Reshaping a minibinder against a bacterial cyclic nucleotide-binding protein

The target, a bacterial cyclic nucleotide-binding domain-containing protein: MLLTVERVAHLRHVSLFSATPDRVLAGVASVLDEVEFLPGEVLIRVGDIEDWLFVIVNGNVDVVRPDRRVELGPGSVVGELAVLDPRPRSATVTALTPVLAFRLSKPAFDEAVRTRPEVALGVIAELVGRLRENHQGSPG

The starting binder, three helices in 67 residues: QDEDAKEILREFRQIMQEMKESDDDDEENEFIIELLENIYESVEEAMEQGNYEKIAELIYFLLELLQ

The site is largely helical, with a nonpolar strip formed by target L84, A120, L121, I124, L127, V128 and L131. Around it lie the target's polar R23, R87, R114, R116, R132 and H135. All structures and binding outcomes here come from computation, not measurement. Each step modifies the current lead, the best design so far. Replaced residues are always the binder's, and the partners they touch are the target's.

1. What happens with E11R, where helix 1 grazes target A19, and L62V, where helix 3 rests on I124, L127 and V128? The pair is predicted to diminish binding, and the starting design stays. No reliable bound structure emerges, but valine may be too short to span those three partners.

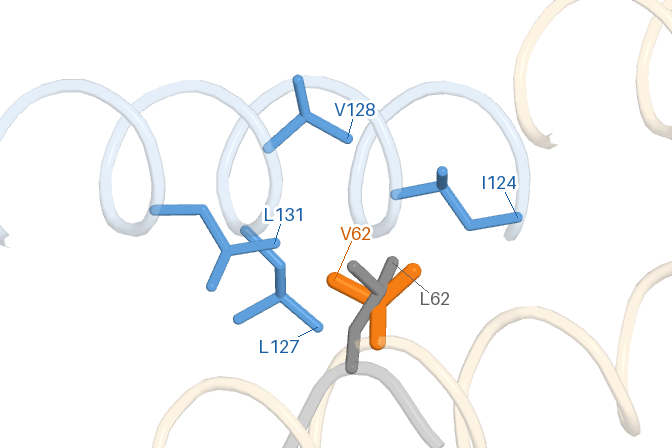
L62V beside target I124, L127 and V128, with the old side chain gray, the new one orange and target residues blue. In every panel, a dashed line is a polar contact in that particular model; some don't hold up in repeat predictions, and the text doesn't count them.

2. What of E18D, D23Q and L66P, given that E18 pairs with target R132, loop residue D23 has no regular partner, and L66 lies against L127, R130 and L131? The calculation strongly disfavors them and cannot place the binder with confidence. Proline, lacking a backbone amide hydrogen, may distort the end of helix 3.

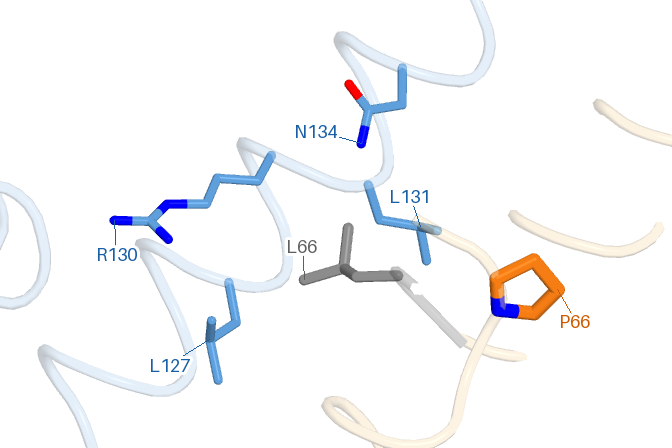
L66P near target L127, R130 and L131.

3. How do the nonpolar replacements E18M, Y60V and E64F fare, where the old residues respectively bridge to R132, lean on D85 and skim R87? They are computed to be unfavorable. The new contacts are uncertain, though greasy groups may suit these charged neighbors poorly.

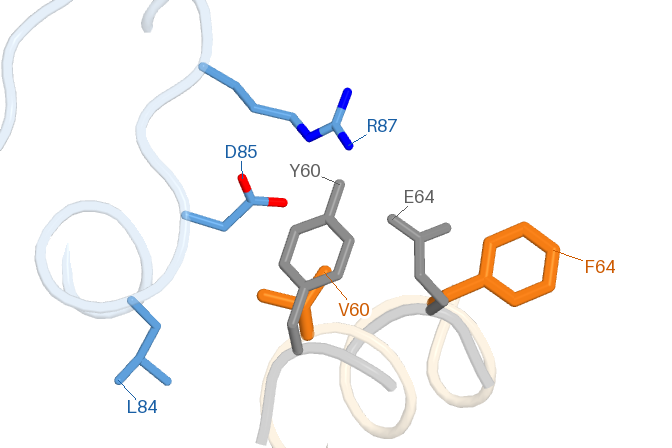
E64F and Y60V with target L84, D85 and R87.

4. In helix 3, I55 brushes A120 and I124 while L65 meets L131, so what follows from I55T and L65K? They are predicted to diminish binding sharply. No dependable pose results; one plausible cause is the cost of stripping water from polar groups at a nonpolar surface.

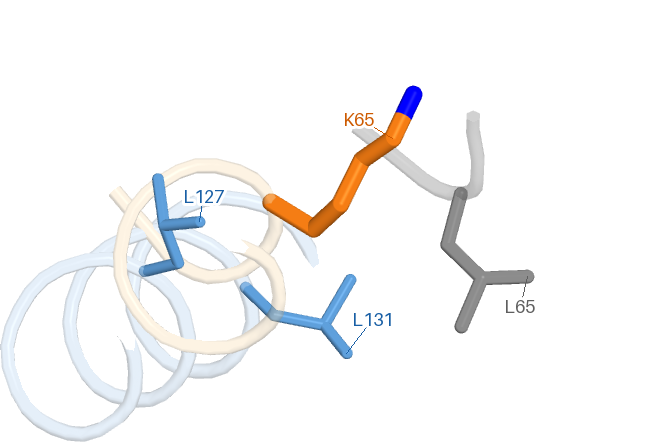
L65K, laid onto the earlier design's pose, near target L127 and L131.

5. What if E7S and E11M accompany I59W, when E7 pairs with target R23, E11 grazes target A19, and I59 nestles among L84, A120, V123 and I124? The set is heavily disfavored by the calculation, with its placement unresolved. Tryptophan may overfill the hollow, although losing the salt bridge could also matter.

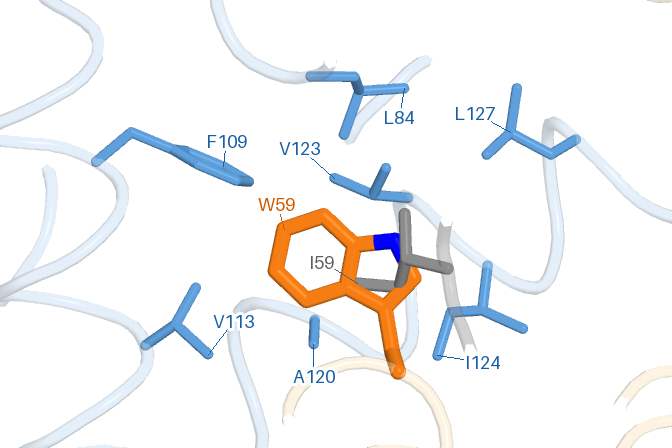
I59W among target L84, A120, V123 and I124.

6. How does helix 2 respond to E28N and N29L, both at contacts with H135, plus M47F, over P117 and L121? The combination is computed to be unfavorable, and no clear pose is found. Leucine cannot make the side-chain hydrogen bonds of asparagine, and a rigid ring may fit less readily than methionine.

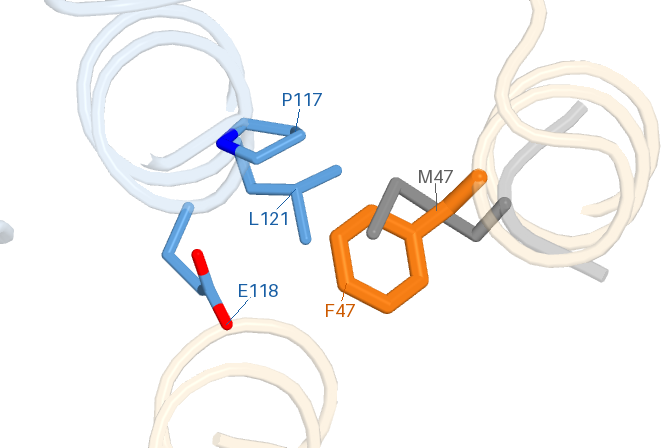
M47F beside target P117, E118 and L121.

7. D4 forms salt bridges with target R23 and R116 and touches V24 and E118; what does D4E do alongside L62V on the nonpolar strip? This step is predicted to diminish binding greatly. The geometry is uncertain, but a longer acid may misalign those bridges while valine loses reach.

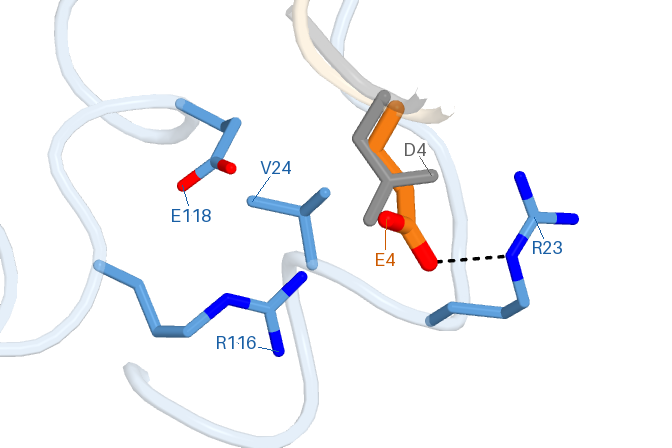
D4E with target R23, V24, R116 and E118.

8. What about the charge changes D2N and E64K, where the old residues only skim E118 and R87? Predicted binding is about the same, so neither is kept. N2 still grazes E118, and K64 sits near the like-charged R87, suggesting a tolerant edge.

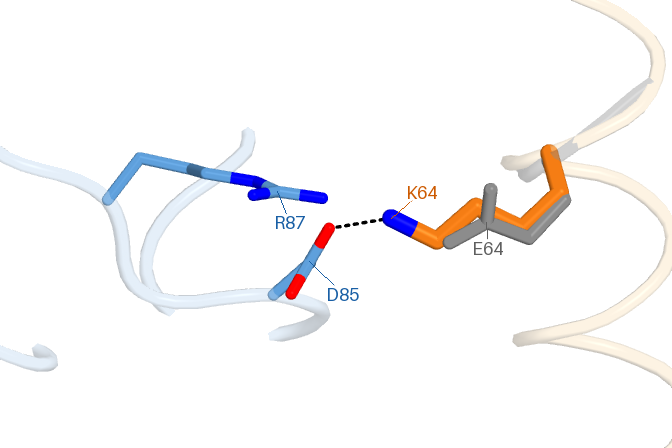
E64K near target D85 and R87.

9. What comes of D4G, between target R23 and R116, together with L66I, against L127, R130 and L131? The calculation disfavors the pair and offers no trustworthy pose. Glycine cannot form the salt bridges, and isoleucine's branch near the backbone may alter the fit.

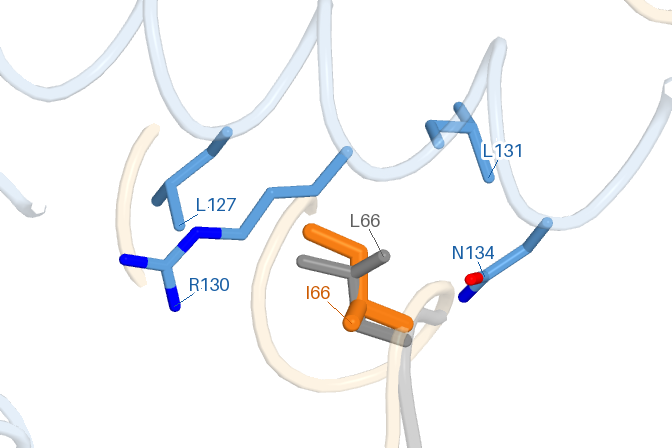
L66I beside target L127, R130 and L131.

10. And I32N, E64A and L66R, where I32 meets H135, E64 skims R87 and L66 covers L127, R130 and L131? These are computed to be highly unfavorable. The binder's position is unclear, but arginine would plausibly be ill suited among target leucines and beside R130.

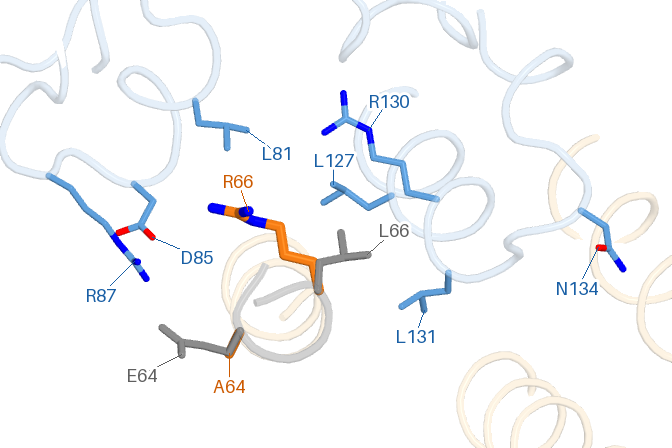
L66R and E64A with target R87, L127, R130 and L131.

11. What do I55L and L65M bring, with I55 lightly touching A120 and I124, and L65 resting on L131? They are predicted to boost binding greatly, and this variant becomes the current lead. L55 now settles against P117, A120 and I124, M65 retains L131, and binder Y52 shifts from P117 to R114. Fuller packing at position 55 is a likely contributor, though neither replacement is tested alone.

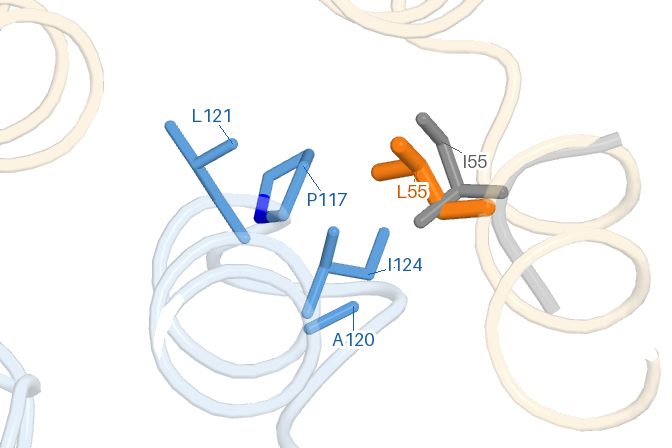
I55L among target P117, A120 and I124.

12. Do Q1M, at a terminus grazing R116 and E118, and E28Q, at a contact with H135, make a difference? The calculation is essentially indifferent, and the current lead stands. M1 finds no lasting partner and Q28 only brushes H135, so these contacts probably count for little.

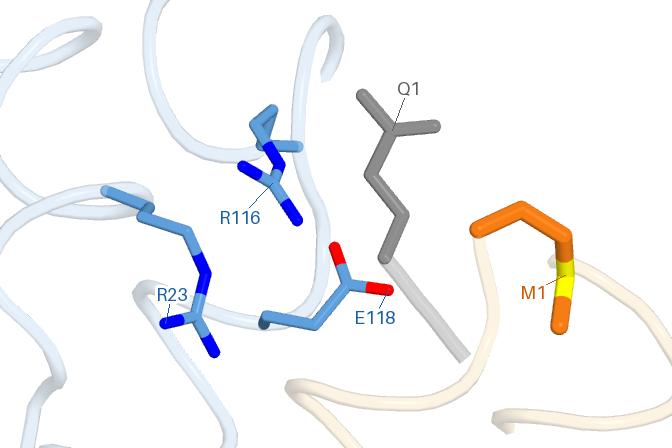
Q1M near target R23, R116 and E118.

13. N29 hydrogen-bonds to H135, and L63 lies on L84 and L127; how do N29Y and L63R fare? Together they are computed to be unfavorable. Y29 rests on H135 without the hydrogen bond, while R63 moves to L81 and the like-charged R87. Lost nonpolar packing and repulsion may outweigh a hydrogen bond gained between binder Q67 and target R87.

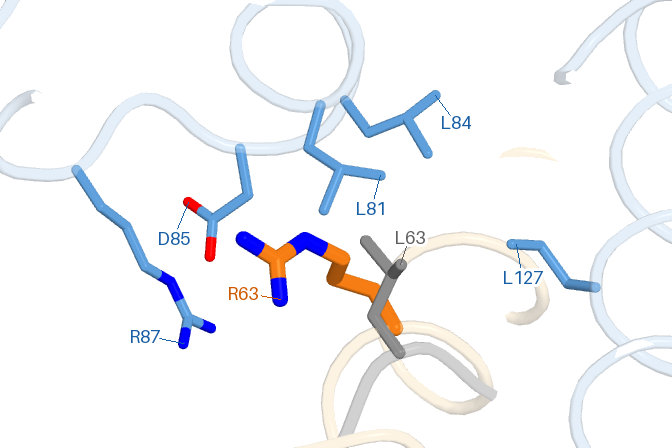
L63R with target L81, L84, R87 and L127.

14. What if N29Y, at H135, comes instead with S22E and A56L, at positions lacking steady partners in the current lead? This set is favored by the calculation and carried forward. E22 forms a salt bridge with R132 and a hydrogen bond with Q136, Y29 lies on H135, and L56 reaches D110 and V113. Binder I15 and I59 also pick up G129 and F109, respectively. The broader interface probably helps, but the credit cannot be divided.

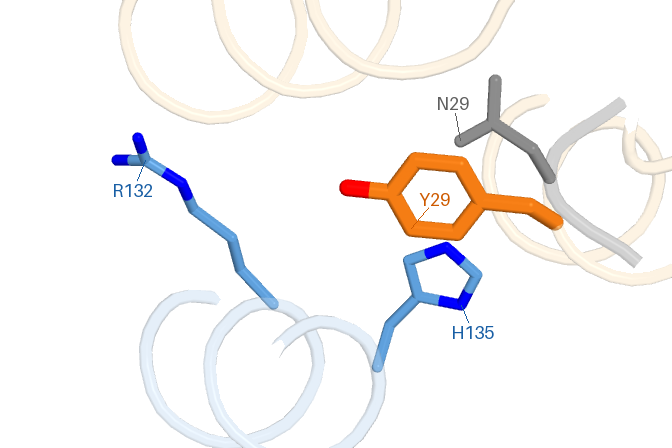
N29Y beside target R132 and H135.

15. E18 lies along R132 and pairs with its charge, while L58 just reaches I124, so what do E18K and L58V do? They are predicted to boost binding, and both join the current lead. K18 still touches R132 without the salt bridge, V58 sits against I124, and binder V43 loses L121. Closer packing may contribute, and binder E22 may make a second acid near R132 unnecessary.

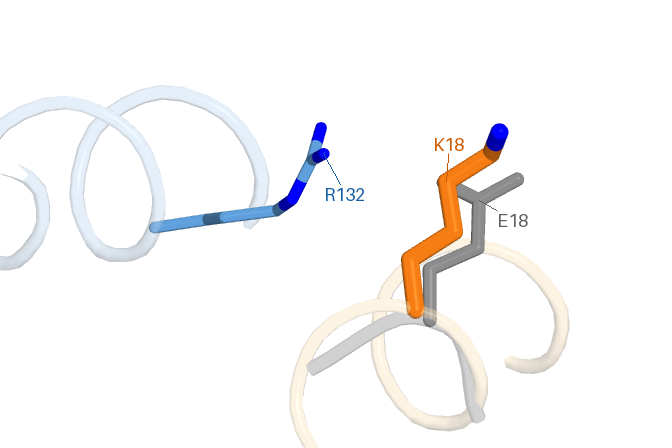
E18K next to target R132.

16. What follows from A5S, which alters a glancing contact with E118 and L121, and Y52N, where the ring lies on V113 and R114? The calculation disfavors this step. N52 hydrogen-bonds to the backbone of V113 and R114 and touches R114 and P117, while binder E53 gains a salt bridge to R114. These polar gains may not repay the loss of the ring.

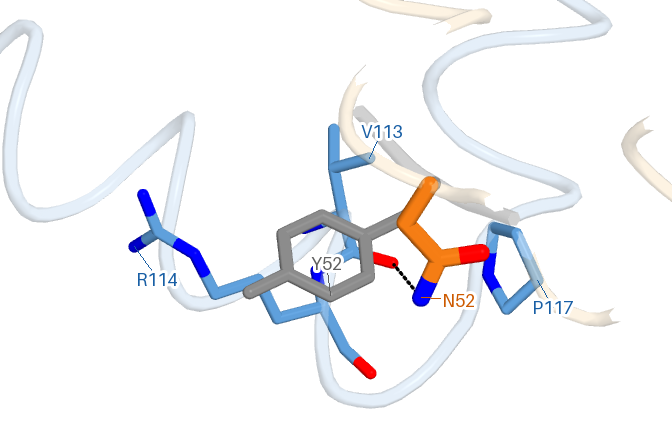
Y52N with target V113, R114 and P117.

17. How about the loop replacements Q1S and D25E, where Q1 skims R116 and E118 and D25 has no regular partner? They are computed to be roughly neutral and are not retained. S1 makes a backbone hydrogen bond to E118, perhaps too exposed to matter, and E25 remains unengaged.

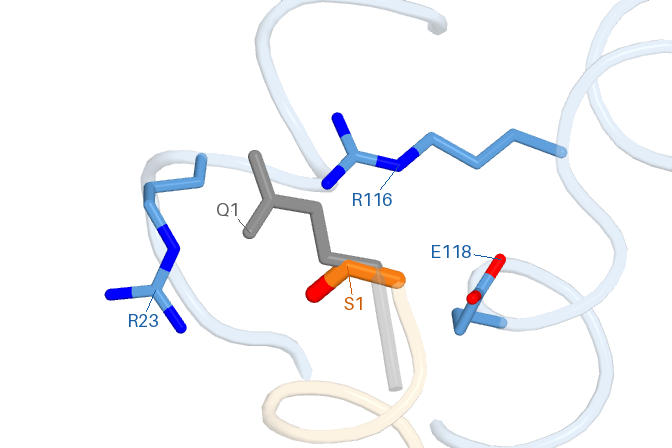
Q1S near target R116 and E118.

18. What happens when Q1S joins A5S, at the light contacts with R116, E118 and L121? Predicted binding hardly changes, and the current lead stays. S1 again bonds to E118, and S5 grazes the same partners as alanine. Since A5S is tolerated here, Y52N is the likelier cause of the loss in step 16.

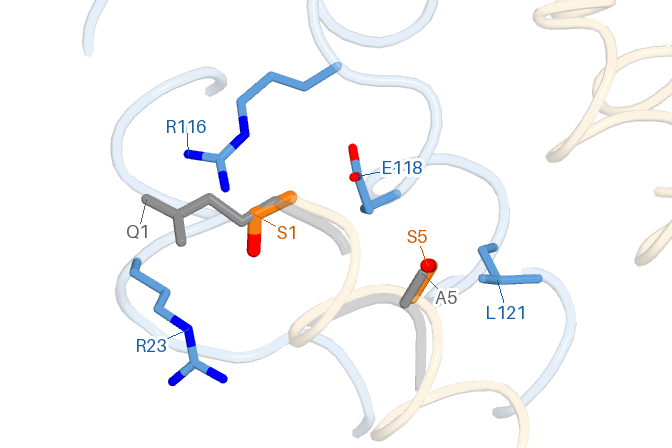
Q1S and A5S with target R116, E118 and L121.

19. What of I8L, M47V and L62V, where I8 touches target P21, E118, L121 and G122, M47 covers P117, E118 and L121, and L62 spans I124, L127 and V128? The trio is predicted to diminish binding severely. L8 keeps its partners, but V47 retains only L121 and V62 loses I124. Binder I15 and L55 also lose G129 and I124, respectively. The shorter valines probably leave the interface underfilled.

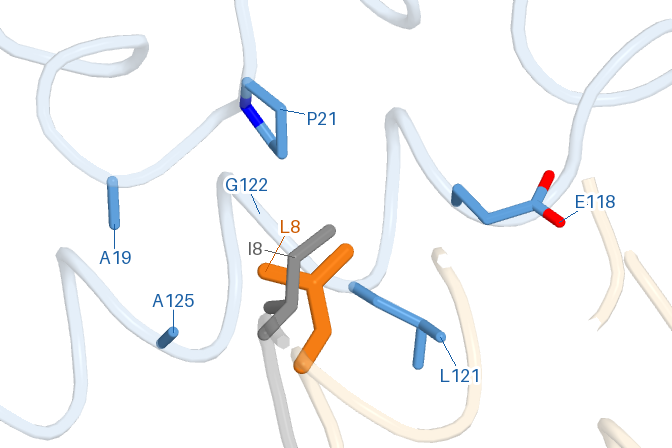
I8L among target P21, E118, L121 and G122.

The best design overall comes from step 15 and carries E18K, S22E, N29Y, I55L, A56L, L58V and L65M, which together are predicted to boost binding greatly over the start.

Its sequence: QDEDAKEILREFRQIMQKMKEEDDDDEEYEFIIELLENIYESVEEAMEQGNYEKLLEVIYFLLEMLQ

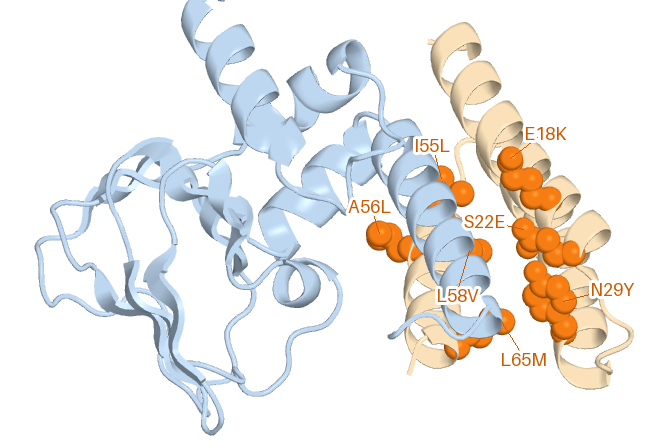
The final complex, with the target pale blue, the binder pale orange and side chains that differ from the start as orange spheres.

What, then, does this target want? The predictions favor a nonpolar face on binder helix 3, with L55, V58, I59, L62, L63, M65 and L66 covering the target's strip, and Y52 and L56 extending to target V113. Binder I8, F12, I15, L36 and M47 add nonpolar support from the other helices. At the edges, the favored design places an acidic D4 by target R23 and R116, an acidic E22 by R132 and Q136, and an aromatic Y29 on H135.

Because replacements come in groups, the cautions are inferences. The predictions favor keeping leucine at binder positions 62, 63 and 66, methionine at 47, aspartate at 4 and a ring at 52. They argue against great bulk at 59, proline in helix 3, and polar or charged groups facing the strip, while changes at peripheral positions 1, 2 and 25 appear to matter little.